# A Two-Helix Minibinder Against a Family 4 Glycosyltransferase

The target is a family 4 glycosyltransferase protein from Methanobacteriaceae, possibly one domain of it. Enzymes of this family transfer sugars from activated donors.

Target sequence: MKSDLGLENRLTFGYIGADSKWQGVDNLIETGRRIDDDDLQFLYVGFSRNTVRSHNELYLPRVPFDEVKYYYGACDVLVLPRPPHKSAEVAAPTKFAEYAAMGRPILTTDVGDAADLVRKYECGIVVDDNRPENLLRGIETFKSLPEDELVRMGENARRMAEEEFSMEKMKQDLKNVIESLGV

Starting minibinder, 69 residues: MSEEEEKEERKRELREKFERFEKRFQQFFGFLKMEDDDDEYIEGLDREFNLFMRILRLIVEQFLEILEE

The predicted pose of the binder on its target:
């Protein structure tokens, strides 16, 4: 997985998805470019036109759906670098659930329910916002963690996905909507 | 409390509950996509779910308009 992409021996931070405004990926890209550390690298999948490789960055275009799990598996930490805005709070709930289901630690900004859940389940690190200095602080914190702590965070993320993103909770919220309609 | 205030409160509650359901649906589907091995089926279902959610939102907006009457 990592070796096929040339990513072995380095802590890999991943972002998989579109580069829409409310995802804040440009700030993550800027953060990565400030890092002069050969042990850290960044994988970006889904918005580049072509495959681009540079010193600590690998960009891949949009990939077939059946390959998405492969690229999630190449990441050690998955990043939600959303800006502090109400529109970002509701953006891409599917991506957060995908991240958690893959059982990887999550680096998130303090935006919306994702931050609350990451704190509750201890499945990653929450930073104040997506300014490069704050994202960098989160990245350096992950770098300082022992491997068994990263594994534990990933297991917590998987448990969160199983508990919070269940059919039963979805059904309950639908029931609440139906009851509000007076039927 | 006025009749208009009660009406706006019911509208706000319905909109909030629908937004919560919409978010929960997307989270559940995000989880399902990573669990299911039939990627072609899931990809087709993703397109169908997006259409379904757009239609459901239109229906809820019609209910909100009825509450304004």
């Amino acid at each position: 997985m990592k070796s096929d992409l040339g990513l072995e021996n380095r802590l890999t931070f991943g972002y998989i998805g579109a580069d829409s405004k409310w995802q804040g990926v440009d700030n993550l890209i800027e953060t990565g470019r400030r890092i002069d550390d050969d042990d850290l690298q960044f994988l970006y999948v889904g918005f580049s036109r072509n495959t681009v490789r540079s010193h600590n960055e690998l960009y891949l275009p949009r990939v077939p759906f059946d390959e998405v799990k492969y690229y999630y598996g190449a990441c050690d930490v998955l990043v939600l670098p959303r800006p502090p805005h109400k529109s970002a709070e509701v953006a891409a709930p599917t991506k957060f659930a995908e991240y958690a289901a893959m059982g990887r630690p999550i680096l998130t900004t303090d935006v919306g329910d994702a931050a609350d859940l990451v704190r509750k389940y201890e499945c990653g690190i929450v930073v104040d916002d997506n300014r490069p200095e704050n994202l960098l602080r989160g990245i350096e914190t992950f770098k300082s963690l022992p491997e068994d702590e990263l594994v534990r965070m990933g297991e917590n993320a998987r448990r969160m996905a199983e508990e919070e993103f269940s059919m039963e909770k979805m059904k309950q919220d639908l029931k609440n909507v139906i009851e509000s309609l007076g039927v | 409390m006025s009749e208009e205030e009660e009406k706006e409160e019911r509208k706000r509650e319905l909109r909030e509950k629908f937004e919560r359901f919409e978010k929960r649906f997307q989270q559940f589907f995000g989880f399902l996509k990573m669990e299911d091995d039939d990627d072609e089926y899931i990809e087709g279902l993703d397109r169908e779910f997006n259409l379904f959610m757009r239609i459901l939102r239109l229906i809820v907006e019609q209910f909100l308009e009825i509450l304004e009457e």

The site on the target is mostly helical. Its greasy surface includes Phe65, Tyr72, Pro93, Ala97, Ala101, Met102, Phe165, Met170, Leu174 and Leu181, with charged residues between them: Lys69, Glu98, Asp113, Arg158, Lys169 and Asp173. The binder's helix 1 supplies most of the contacts, and a short loop leads to helix 2, which adds a few more. Every structure and outcome below is computed, not measured, so real binding may turn out differently.

The starting design is the first incumbent, and each variant is compared with the incumbent of its moment.

## 1. L14E, R24K, Q26F and G30S

All four substitutions fall on helix 1. In the incumbent, Leu14 rests on target Leu181 and Gln26 on Pro93, while Gly30 only grazes Thr94, Ala97 and Glu98. Arg24 does more: it forms a salt bridge with Asp173, hydrogen-bonds to the backbone of Glu164, and lies near the like-charged Lys169.

Predicted binding is much weaker, and the incumbent stays. The model finds no dependable placement for the variant, so its new contacts cannot be read. One plausible factor is Glu14, which would set a negative charge against greasy Leu181.

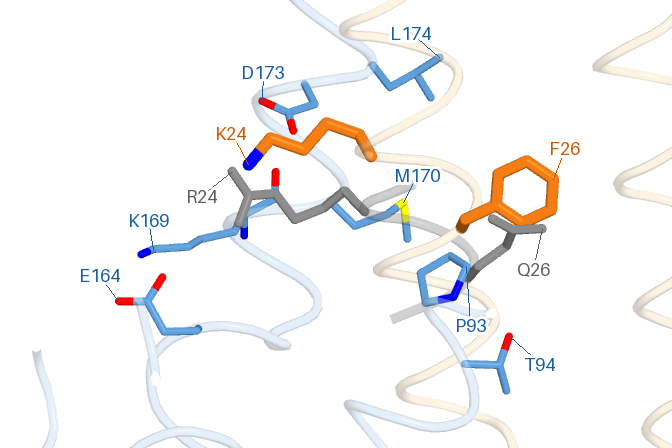
R24K and Q26F laid onto the earlier design's pose, old side chains gray, new ones orange, and target residues including Pro93, Glu164 and Asp173 blue. Only one of the repeated predictions is pictured each time, with dashes for its possible hydrogen bonds; the text follows the consensus of the predictions, so the two can differ.

## 2. Q27R and M34I

Gln27 touches target Pro93 and Phe165 from the middle of helix 1. Near the helix's end, Met34 sits among Lys69, Tyr72, Glu98, Ala101 and Met102.

Predicted binding is essentially unchanged, so the incumbent stays. Arg27 keeps its old contacts, reaches Phe96 and Ala97, and gains a salt bridge with Asp113. Ile34 loses side-chain contact with Lys69, but its backbone now hydrogen-bonds to that residue. The extra contacts bring no predicted gain, perhaps because small gains and losses cancel.

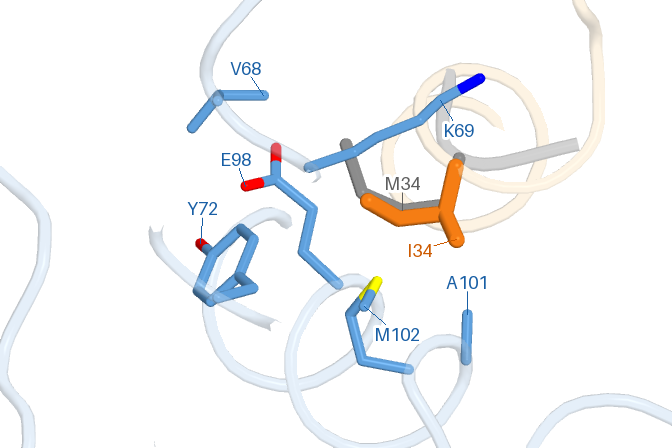
M34I beside target residues Lys69, Tyr72, Glu98, Ala101 and Met102.

## 3. R24H and K33R

Arg24 holds the salt bridge with Asp173 described above. Lys33, further along helix 1, lies against target Phe65 and pairs with Glu98.

This variant is predicted to bind much more weakly, and it is set aside. No reliable interface emerges from the model. Histidine is smaller than arginine and usually uncharged, so it may serve Asp173 poorly, but K33R could share the blame.

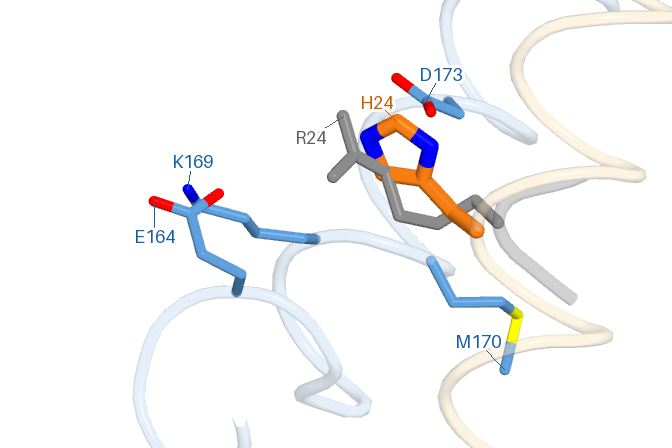
R24H laid onto the earlier design's pose, near target Glu164, Lys169, Met170 and Asp173.

## 4. F25Y and F31Y

Both rings belong to helix 1. Phe25 meets target Met170, and Phe31 nestles against Ala101, Arg158, Ala161 and Glu162.

Much weaker predicted binding follows, leaving the incumbent in place. The modelled complex is too uncertain to show where the tyrosines go. Each substitution adds a polar hydroxyl to a greasy ring, which these positions may not accommodate; the pair cannot be separated.

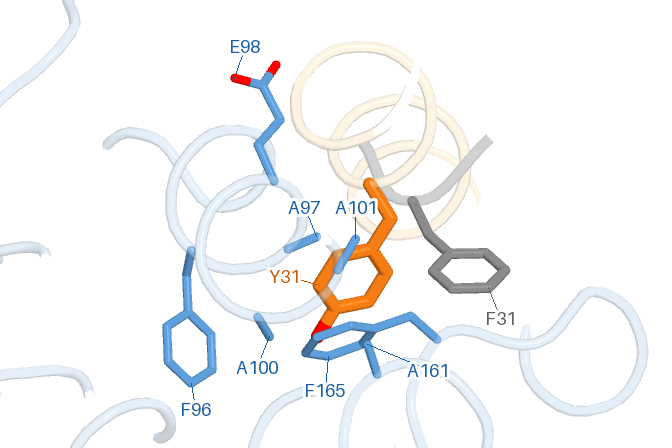
F31Y laid onto the earlier design's pose, with target residues including Ala101, Ala161 and Phe165.

## 5. K23R, K33D, I42K and E43F

Lys23 on helix 1 forms a salt bridge with target Asp113, and Lys33 forms one with Glu98. Ile42 and Glu43, early in helix 2, both touch Phe65.

The incumbent survives again, as predicted binding is much weaker. The model commits to no clear binding arrangement. A likely contributor is Asp33, which would face Glu98 with a matching negative charge.

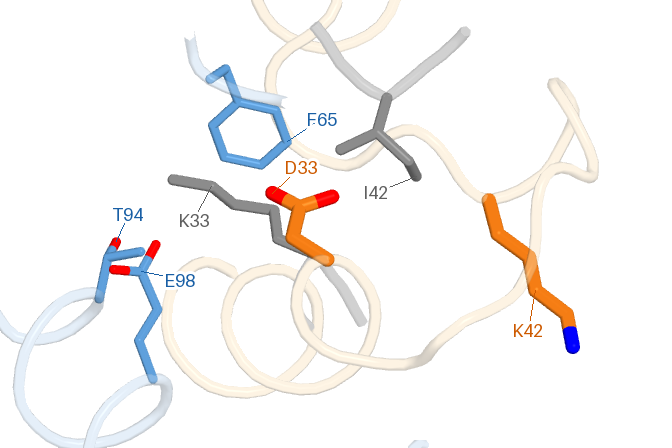
K33D and I42K near target Phe65, Thr94 and Glu98.

## 6. K23R and M34L

Here Lys23, the partner of target Asp113, changes alongside Met34, which lies among Lys69, Tyr72, Glu98, Ala101 and Met102.

Predicted binding is weaker, and neither substitution is kept. Leu34 retains every contact of the methionine and adds a backbone hydrogen bond to Lys69. Arg23, however, abandons Asp113 and touches Val90 instead. Losing that salt bridge may explain the drop, although arginine carries the same charge as lysine.

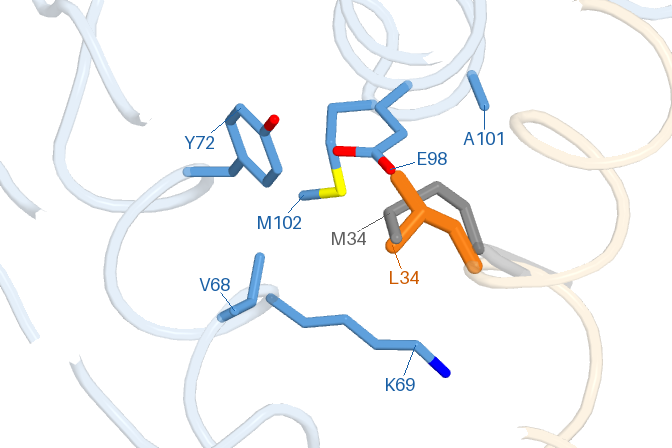
M34L among target residues Lys69, Tyr72, Glu98, Ala101 and Met102.

## 7. K17R, F21L, K33Q and D37N

Lys17, near the start of helix 1, touches target Asn176 and hydrogen-bonds to Ser180. Phe21 covers Met170, Asp173 and Leu174. Lys33 has its place beside Phe65 and Glu98, and Asp37, in the loop, makes only slight contact with Lys69.

The prediction barely moves, and the incumbent stays. Arg17 keeps the bond to Ser180 and adds one to the backbone of Asn176. Leu21 gives up Met170 but gains Val177, Gln33 loses the salt bridge with Glu98, and Asn37 has no lasting contact. The losses may be offset by the gains around Asn176 and Val177.

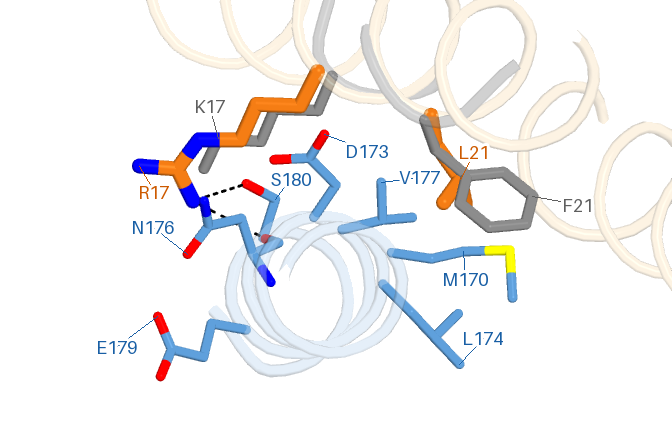
K17R and F21L near target Met170, Asp173, Leu174, Asn176, Val177 and Ser180.

## 8. F28L, G30K, D39T and F63E

Phe28 on helix 1 covers target Ser166, Met167 and Met170, close to the lightly touching Gly30. On helix 2, Asp39 contacts Phe65 and Asp66, the latter a like charge, and Phe63 rests on Leu181.

Predicted binding is much weaker, so nothing is carried forward. With no trustworthy pose, the cause stays open. Glu63 could be one culprit, since it sets a negative charge against greasy Leu181.

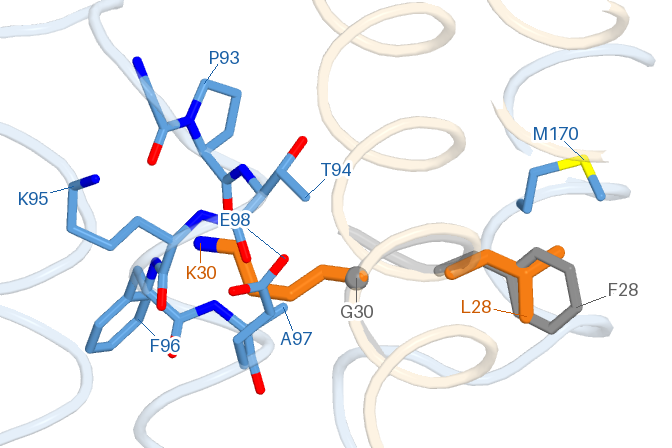
F28L and G30K laid onto the earlier design's pose, near target Pro93, Thr94, Ala97, Glu98 and Met170.

## 9. E43R and F63R

Both substitutions are on helix 2, where Glu43 touches target Phe65 and Phe63 touches Leu181.

This time predicted binding is much stronger, and both arginines enter the new incumbent. Arg63 still lies along Leu181, and Ile59 joins it there, while Phe21 gains Val177. Arg43 has no lasting contact. Arginine's long, partly greasy side chain may suit Leu181, but these modest changes do not account for so large a gain.

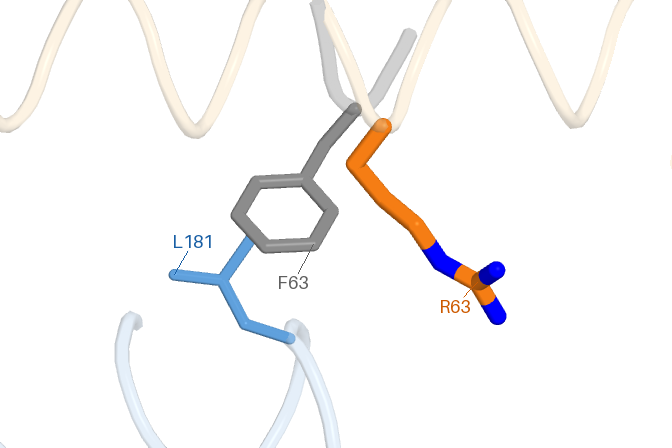
F63R beside target Leu181.

## 10. R24N and L56I

Arg24 still engages target Glu164, Lys169, Met170 and Asp173. Leu56, on helix 2, brushes Leu174, Val177 and Leu181.

Weaker predicted binding leaves the incumbent unchanged. Asn24 keeps a hydrogen bond to Asp173 but loses the salt bridge and its other contacts, and Ile56 grazes only Leu174. The shorter, uncharged asparagine probably contributes.

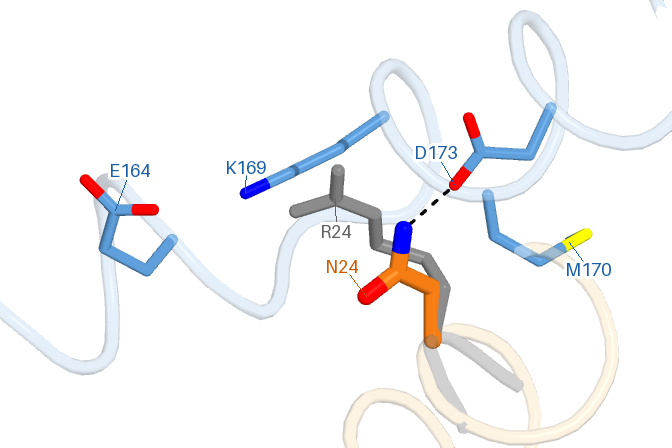
R24N near target Glu164, Lys169, Met170 and Asp173.

## 11. R24K, E35D, D36H and R43I

Arg24 appears once more, with its salt bridge to target Asp173. Glu35, at the end of helix 1, pairs with Arg158. Asp36, in the loop, scarcely meets Lys69, and Arg43 has no lasting contact.

The variant is predicted to bind more weakly and is dropped. Lys24 touches Lys169 and Met170 but no longer Asp173. Asp35 preserves the pairing with Arg158, His36 forms a backbone hydrogen bond to Lys69, and Ile43 skims Phe65. The lost link to Asp173 is a reasonable suspect, though four substitutions changed together.

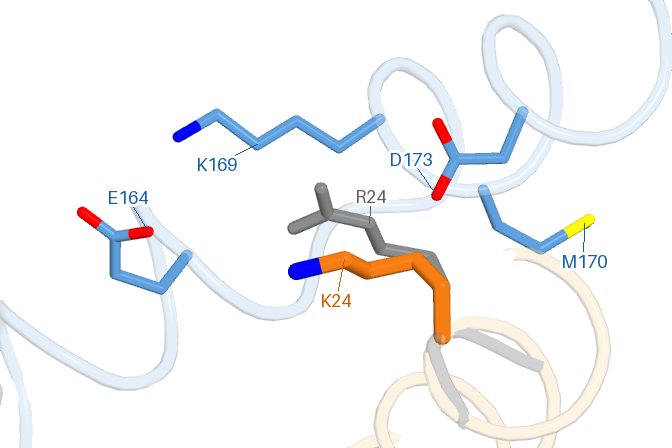
R24K near target Glu164, Lys169, Met170 and Asp173.

## 12. Q27R and M34I

This pair now meets an incumbent carrying Arg43 and Arg63. Gln27 touches target Pro93 and Phe165; Met34 keeps its greasy surroundings and also has a backbone hydrogen bond to Lys69.

Again there is no real change in predicted binding, and the incumbent stays. Arg27 regains the salt bridge with Asp113 and the contacts with Phe96 and Ala97. Ile34 matches methionine's side-chain contacts but lacks the backbone bond, a loss that may offset Arg27's gains.

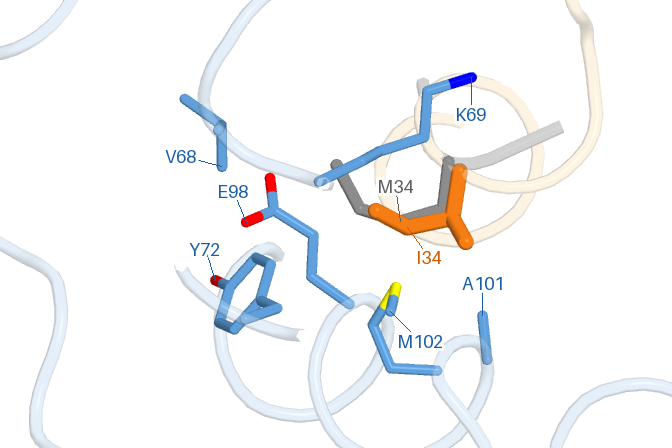
M34I near target Lys69, Tyr72, Glu98, Ala101 and Met102.

## 13. K17N, R24G, M34I and E35V

All four lie on helix 1. Lys17 contacts target Asn176 and Ser180, Arg24 bridges to Asp173, Met34 sits around Ala101 and Met102, and Glu35 pairs with Arg158.

Predicted binding is stronger, and all four substitutions are carried forward. Asn17 hydrogen-bonds to Ser180 and to the backbone of Asn176, and also touches Val177. Ile34 keeps methionine's contacts, including the backbone bond. Gly24 and Val35 give up their salt bridges, so the contacts leave the gain only partly explained; Asn17's small polar side chain may help.

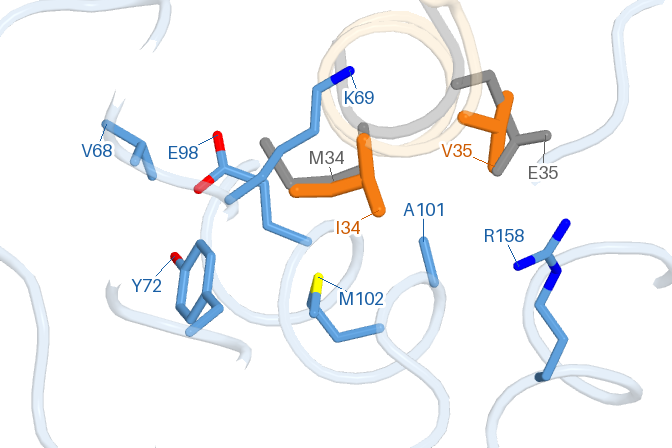
M34I and E35V near target Lys69, Tyr72, Glu98, Ala101, Met102 and Arg158.

## 14. E9L, R10M, G24R and Q27R

Glu9 and Arg10, early in helix 1, have no lasting target contact. Gly24 grazes Met170 and Asp173, while Gln27 touches Pro93, Ala97 and Phe165.

Stronger predicted binding makes this the new incumbent, with all four substitutions retained. Arg24 recovers its salt bridge with Asp173 and its bond to the Glu164 backbone, and Arg27 pairs with Asp113. Leu9 and Met10 still touch nothing lasting. Matching two positive side chains to two acidic target residues is a likely reason, though not an isolated one.

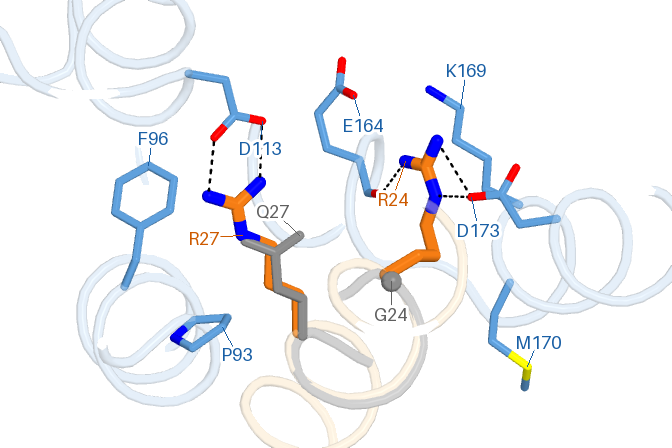
G24R and Q27R near target Pro93, Phe96, Asp113, Glu164 and Asp173.

## 15. N17Y, D39W, F52Q and L56F

Asn17 bonds to target Ser180 and the Asn176 backbone. On helix 2, Asp39 pairs with Lys69 despite nearby Asp66, Phe52 covers Leu174, and Leu56 lightly meets Leu174 and Val177.

Predicted binding is much weaker, and the incumbent stands. The model gives no firm view of the new side chains. Gln52 may matter, as it swaps a greasy ring for a polar group beside Leu174, but bulky Tyr17 and the other changes cannot be excluded.

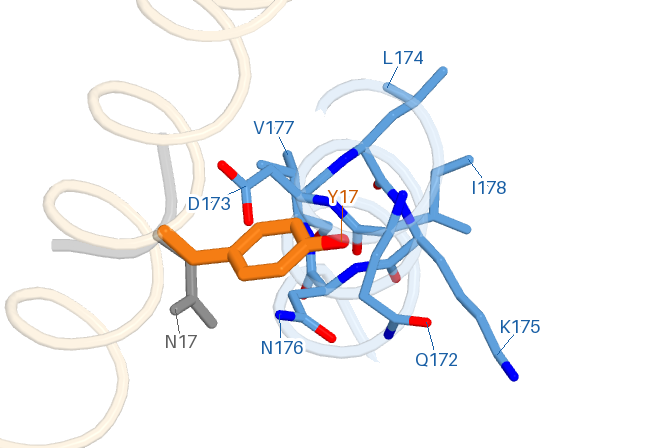
N17Y laid onto the earlier design's pose, near target Asp173, Leu174, Asn176 and Val177.

## The final design

The best design is the variant of section 14. It differs from the start by E9L, R10M, K17N, Q27R, M34I, E35V, E43R and F63R, and its predicted binding is much stronger.

Final sequence: MSEEEEKELMKRELRENFERFEKRFQRFFGFLKIVDDDDEYIRGLDREFNLFMRILRLIVEQRLEILEE

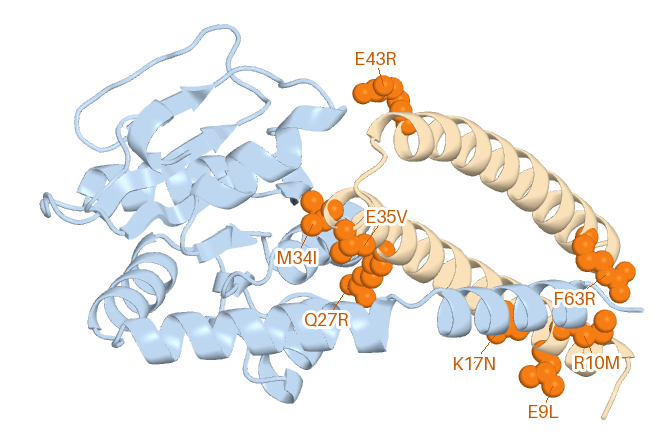
The whole final complex, target pale blue and binder pale orange, with side chains that differ from the start as orange spheres.

## What this target wants from a binder

The predictions favor a helix 1 that sets greasy side chains against the target's greasy surface. Phe25, Phe28 and Phe31 meet Met170, Met167 and Ala101, and the variants that alter them fare much worse, always in company. Position 21 is more forgiving, since leucine appears in a variant with unchanged binding. At position 34, isoleucine is tolerated or accompanies a gain; leucine appears only in a weaker variant.

Positive charge is favored where the target is acidic. Lys23 faces Asp113, and both variants with arginine there are weaker. Arg27 also reaches Asp113, but helps only in company. Arg24 suits Asp173: histidine, lysine and asparagine all accompany losses, yet glycine sits in one improved variant, so arginine looks useful rather than indispensable. At position 33, lysine pairs with Glu98; glutamine is tolerated, while aspartate is best avoided. The Glu35 pairing with Arg158 seems dispensable, as valine replaces it in a stronger variant.

Near Leu181, leucine at position 14 and arginine at position 63 look suitable, and glutamate at either is a poor bet. Asn17 fits the polar edge at Asn176 and Ser180. Arg43 comes with the largest gain, but its role cannot be separated from that of Arg63. Because most substitutions were tried in groups, these remain working preferences, to be tested one at a time.